Substitutions in a minibinder against PaaI

The target was the bacterial acyl-coenzyme A thioesterase PaaI.

Target sequence: MKDPFMAHLGFAVLHLAPGEAVVAGEVGEAHLNLHGTAHGGFLYALADSAFALASNSRGPAVALSCRMDYFRPLALGARVEARAKEVNLSRRTATYEVEVVAEGKKVALFIGTVFRLGGEAA

Starting minibinder: SNSYKKLIRRYSKNPEVQMLAAVAIEQAEGMSKKQQERLLADVVAYLRKNFSPSFTKEFAKIYRAYLKAEAQ

All structures and effects on binding described here came from computed models of the complex, with nothing measured experimentally.

The first trial made Leu39→Thr in the binder's third helix, where the leucine only grazed target Ala12. It came out behind the starting design in the prediction. The variant could not be placed reliably on the target, so there were no new contacts to explain the loss.

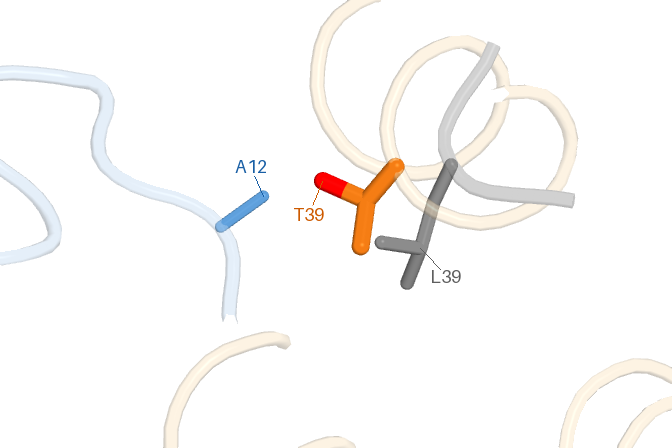
Leu39→Thr beside target Ala12, with the old side chain in gray, the new one in orange and the target in blue. Dashes in these pictures mark polar contacts in a single prediction; the discussion ignores those that don't recur across predictions.

The second trial combined Leu39→Thr with Ala24→Asn in helix 2, where the alanine had no consistent contact with the target. This pair came out far ahead in the prediction and became the reference, the design on which further substitutions were made and judged. Asn24 lay against target Val13 and hydrogen-bonded to its backbone, while Thr39 packed against target Ala12. The surrounding contacts shifted too: binder Gln27 left Val13 for the backbone of target Asp3, binder Glu26 bonded to the backbone of target Met1, and binder Leu20 reached Val13. Since Thr39 alone had lost ground, adding Asn24 made the difference, probably because its short amide could pair with exposed backbone on the target strand.

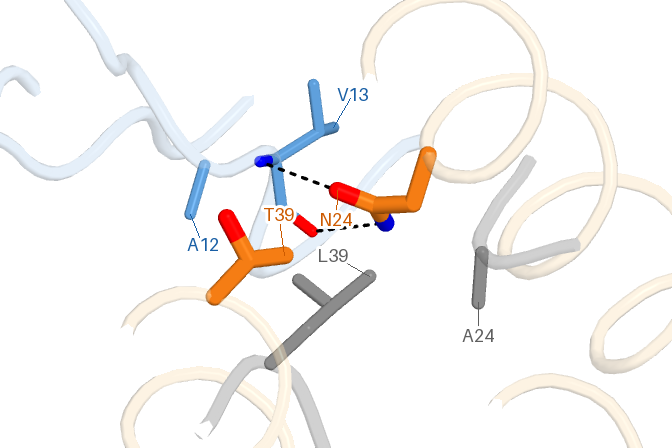
Ala24→Asn and Leu39→Thr with target Ala12 and Val13.

Next came Gln27→Leu in helix 2. The glutamine hydrogen-bonded to the backbone of target Met1 and Asp3 and rested against Asp3 and Met6. The prediction put the variant ahead, and it became the reference. Leu27 gave up those bonds and settled against Met6 and Ala7 on a target helix. Covering this nonpolar patch was presumably worth more than bonding to a terminal loop in competition with water.

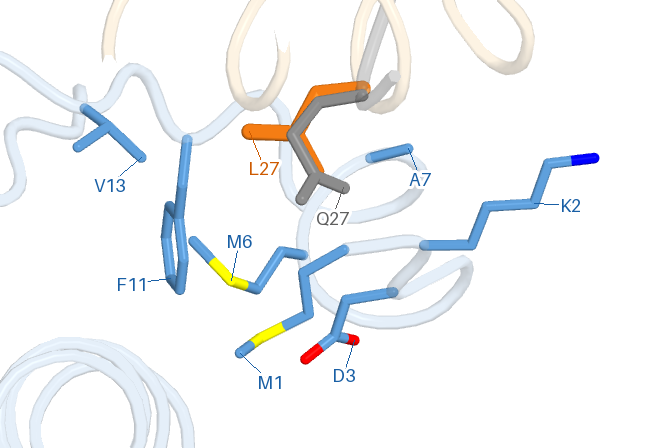
Gln27→Leu among target Met1, Asp3, Met6 and Ala7.

Lys61→Arg altered a helix 4 residue with no lasting target contact. The result was level with the reference, and the lysine stayed. Arginine found no partner either, as might be expected for a change that preserved charge away from the interface.

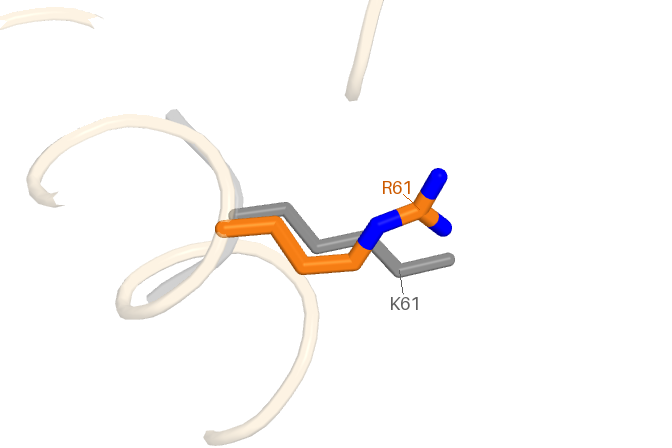
Lys61→Arg, with no target residue near enough to be drawn.

Back in helix 2, Leu20→Ile reshaped a side chain lying against target Val13 and His15. It came out about even in the prediction and was not kept. Isoleucine held both contacts, suggesting that either aliphatic shape fitted here. Elsewhere, binder Gln35 gained target Gly10, while binder Tyr46 lost target Val22.

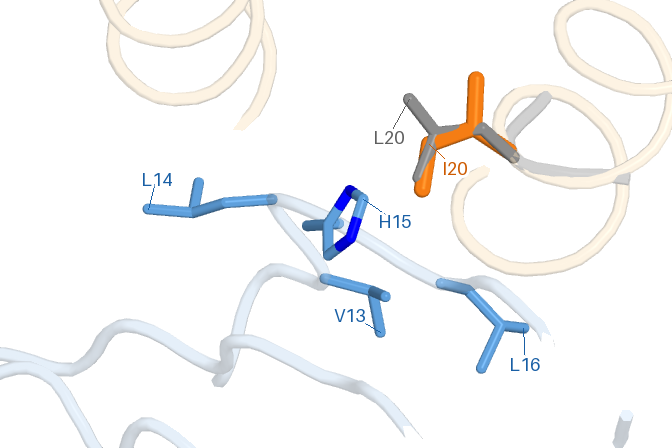
Leu20→Ile against the target strand from Val13 to Leu16.

The following trial paired Asn24→Tyr with Leu27→Thr, replacing the residue bonded to target Val13 and the one covering target Met6 and Ala7. The variant fell far behind in the prediction, with no dependable placement on the target. Tyrosine may have been too large for the asparagine's site, and threonine too short and polar for the patch, but their effects could not be separated.

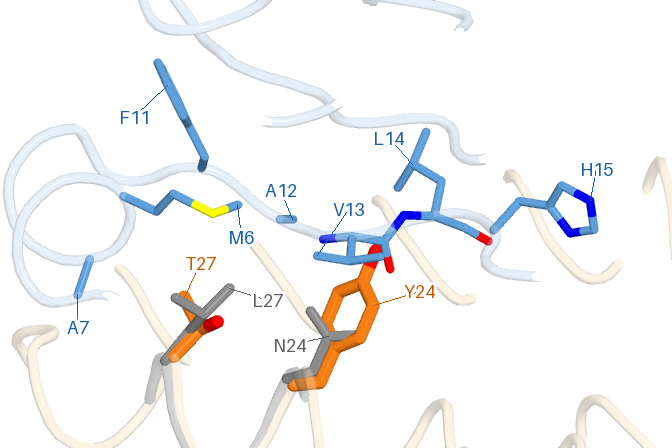
Asn24→Tyr and Leu27→Thr overlaid on the reference pose, near target Met6, Ala7 and Val13.

Leu20→Gln put an amide where leucine met target Val13 and His15. This design came out behind the reference. Gln20 made hydrogen bonds to the backbone of target Val13 and Leu16 but no longer packed as leucine had, and binder Met31 lost its contact with target Gly10. The new bonds apparently did not repay the lost packing and the cost of stripping water from an amide.

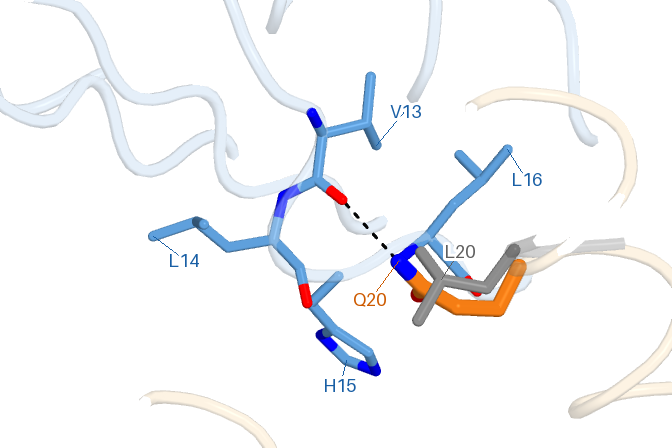
Leu20→Gln with target Val13, Leu14, His15 and Leu16.

In helix 3, Asp42→Asn removed the charge from a residue that formed a salt bridge with target Arg79. The prediction placed it behind. Asn42 still hydrogen-bonded to the arginine, and binder Arg38 no longer sat close to that like charge. Neither seemed to compensate, which pointed to the negative charge itself as useful at position 42.

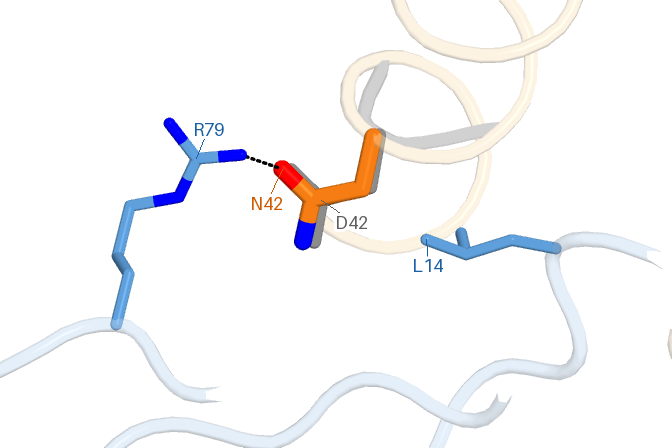
Asp42→Asn near target Leu14 and Arg79.

Asn24→Val and Glu26→Leu were then made together in helix 2. The asparagine bonded to the backbone of target Val13, and the binder's glutamate bonded to that of target Met1 while lying against Met1 and Lys2. The pair came out far behind, and the model gave no trustworthy binding pose. A valine side chain cannot hydrogen-bond, so losing the link to Val13 was a plausible cause, though Leu26 may have contributed.

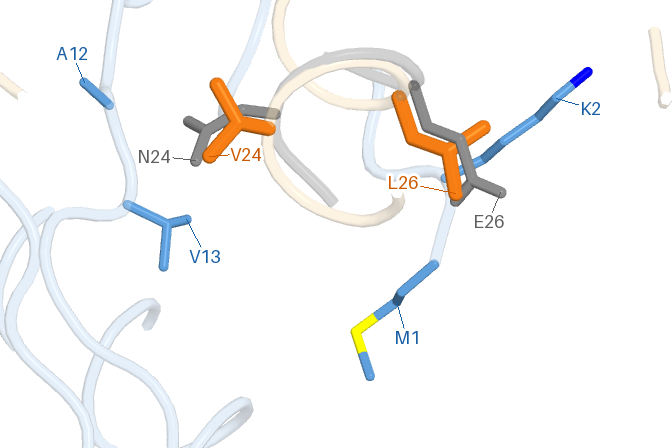
Asn24→Val and Glu26→Leu superimposed on the reference pose, with target Met1, Lys2, Ala12 and Val13.

Leu27→Asp introduced a carboxylate where leucine rested on target Met6 and Ala7. In the prediction it trailed the reference by a wide margin. Asp27 left that patch and only brushed target Lys2 and Val13. Together with the earlier glutamine, this suggested that the site preferred a nonpolar side chain and had little to offer a short, charged one.

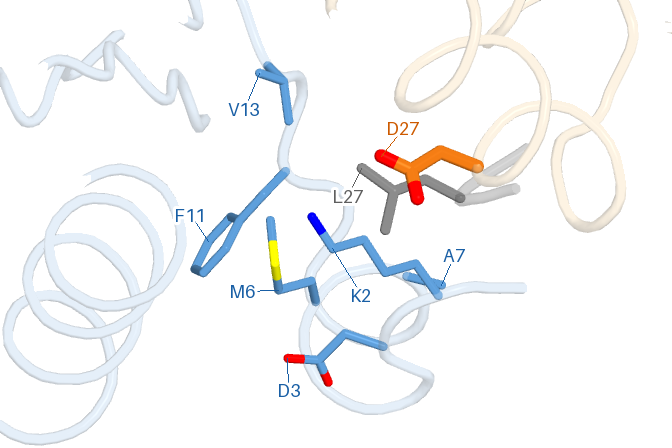
Leu27→Asp among target Lys2, Met6, Ala7 and Val13.

Leu20→Phe exchanged the leucine on target Val13 and His15 for an aromatic residue. It landed far behind in the prediction. No convincing pose emerged, so crowding by the ring was only an inference. With isoleucine tolerated and glutamine behind, however, position 20 appeared to need both nonpolar character and moderate size.

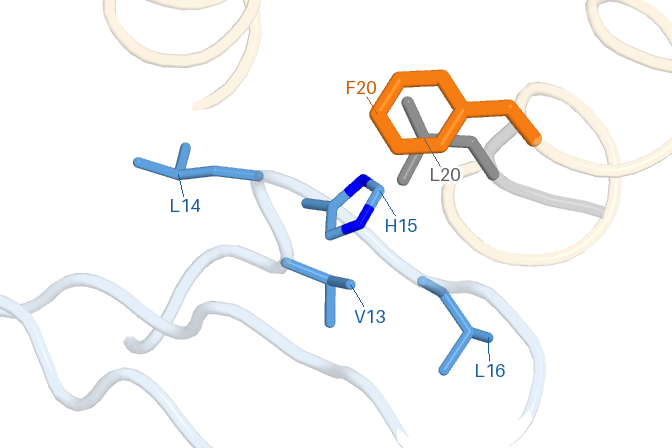
Leu20→Phe beside target Val13 through Leu16.

Glu29→Gln neutralized a helix 2 residue that made a salt bridge with target Lys2. The prediction was essentially unchanged, and the glutamate was retained. Gln29 kept only a glancing contact with the lysine. This bridge to the target's terminal loop therefore seemed to contribute less than the one made by binder Asp42.

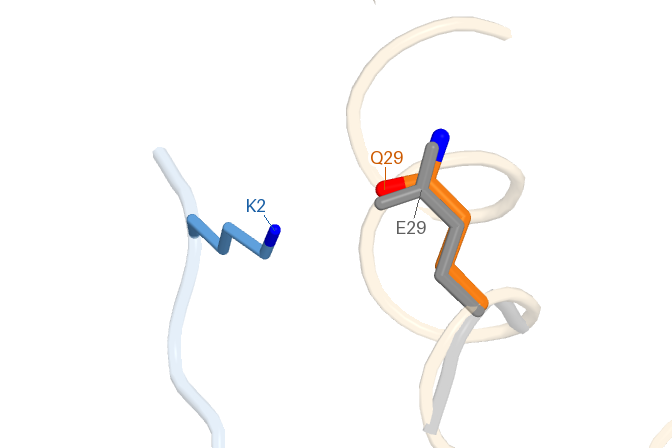
Glu29→Gln next to target Lys2.

Tyr46→Gln replaced a helix 3 ring that spanned target Leu14, His15 and Val22. The variant came out far behind the reference. Glutamine reached only Leu14. The broad face of tyrosine probably covered these strand residues in a way that a narrow, flexible, polar side chain could not.

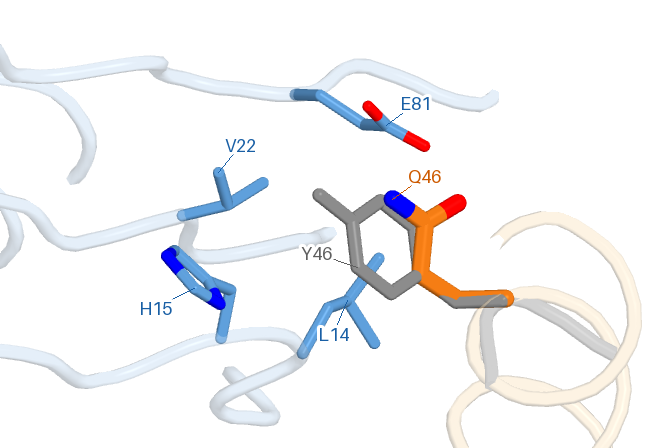
Tyr46→Gln with target Leu14, His15, Val22 and Glu81.

Asp42→Pro returned to the binder's salt bridge with target Arg79. The prediction put this substitution far behind. Pro42 lost the bridge and merely skimmed target Leu14, while binder Leu27 slipped off target Ala7. Proline offered no hydrogen bond to the arginine and may also have distorted helix 3, which would account for a larger loss than with asparagine.

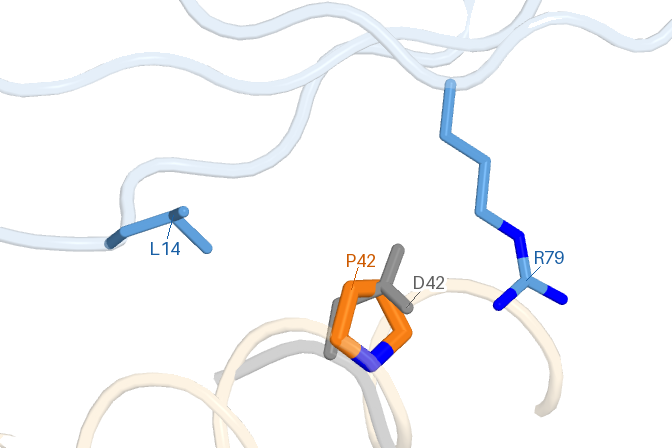
Asp42→Pro near target Leu14 and Arg79.

In the loop after helix 3, Phe51→Lys changed a residue in marginal contact with target His15. It came out ahead in the prediction and was carried forward as the reference. Lys51 touched His15 just as lightly, and the one new contact lay elsewhere, between binder Val23 and target Leu16. The local contacts did not explain the gain, although lysine may have suited an exposed loop better than phenylalanine.

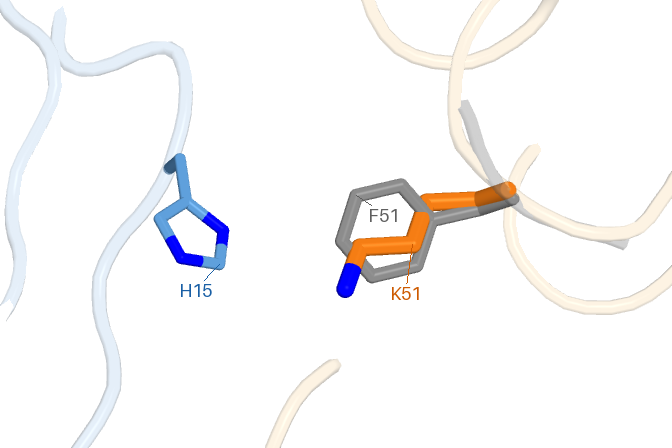
Phe51→Lys beside target His15.

Val23→Ile in helix 2 was tried together with Gln35→Pro in helix 3. The valine sat against target Val13 and Leu16, whereas the glutamine only grazed target Ala7, His8 and Gly10. This combination dropped far behind in the prediction, and its position on the target was uncertain. The extra carbon might have crowded the strand, or proline might have disturbed its helix; the trial could not distinguish them.

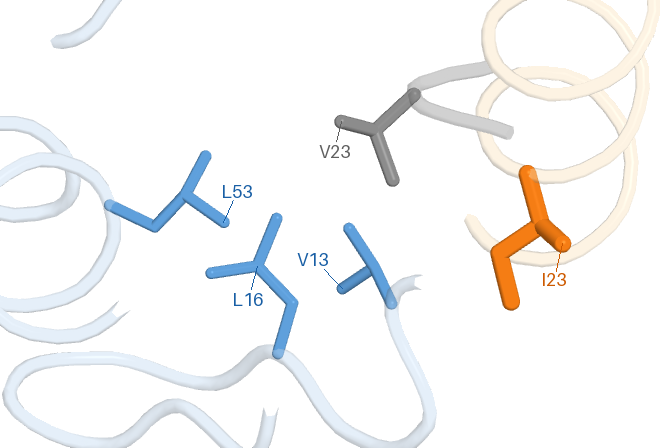
Val23→Ile laid onto the reference pose, with target Val13, Leu16 and Leu53.

Another trial joined Glu29→Ser to Met31→Asp. In this reference the glutamate had only a faint contact with target Lys2, while the methionine, in the loop after helix 2, lay over target Ala7 and Gly10. The variant came out behind. Ser29 had no stable partner, and Asp31 scarcely reached Ala7. Because neutralizing position 29 had mattered little earlier, lost methionine packing was the likelier cause, but neither substitution was tested alone.

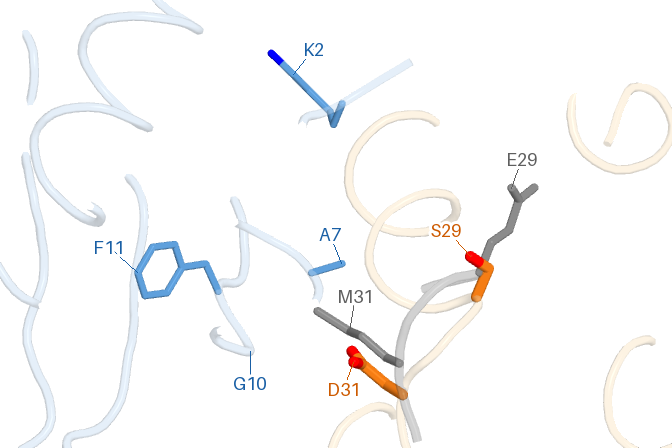
Glu29→Ser and Met31→Asp with target Lys2, Ala7, Gly10 and Phe11.

The best design overall carried Ala24→Asn, Gln27→Leu, Leu39→Thr and Phe51→Lys. It came out far ahead of the starting design in the prediction, with a confidently modelled interface.

Final sequence: SNSYKKLIRRYSKNPEVQMLAAVNIELAEGMSKKQQERTLADVVAYLRKNKSPSFTKEFAKIYRAYLKAEAQ

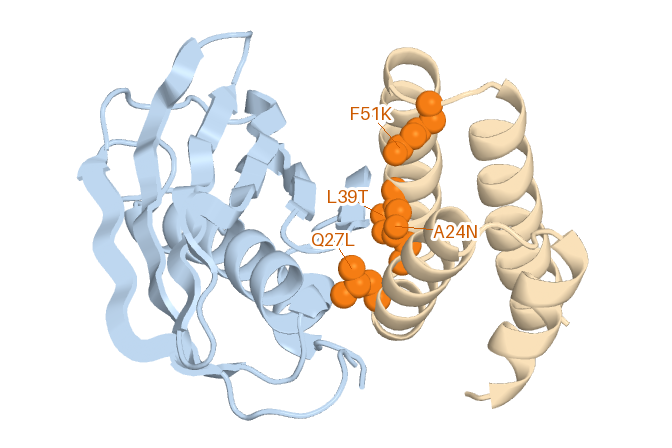
The final complex, with the target in pale blue, the binder in pale orange and the side chains that differ from the start as orange spheres.

For this target, the predictions favored a binder that covered the strand from Ala12 to Leu16 with closely fitting, mostly nonpolar side chains. On the binder, Met19, Leu20 and Val23 did this from helix 2, and Thr39, Val43 and Tyr46 from helix 3, although Thr39 had no demonstrated benefit of its own. Position 20 did best with leucine or isoleucine, and position 46 with its aromatic ring. Binder Leu27 and Met31 extended the nonpolar cover over target Met6, Ala7 and Gly10. The favored polar contacts were a small amide at position 24, bonded to the backbone of target Val13, and a negative charge at 42, facing target Arg79. Binder Arg38 also paired with target Glu26 but was never varied, and at the rim, lysine was preferred to phenylalanine at 51.

The predictions disfavored a ring or an amide at binder position 20, polar or charged residues at 27, glutamine at 46, and loss of the charge at 42, especially to proline. Replacing Asn24 or Met31, enlarging Val23 and putting proline at 35 also looked best avoided, though that evidence came only from paired substitutions.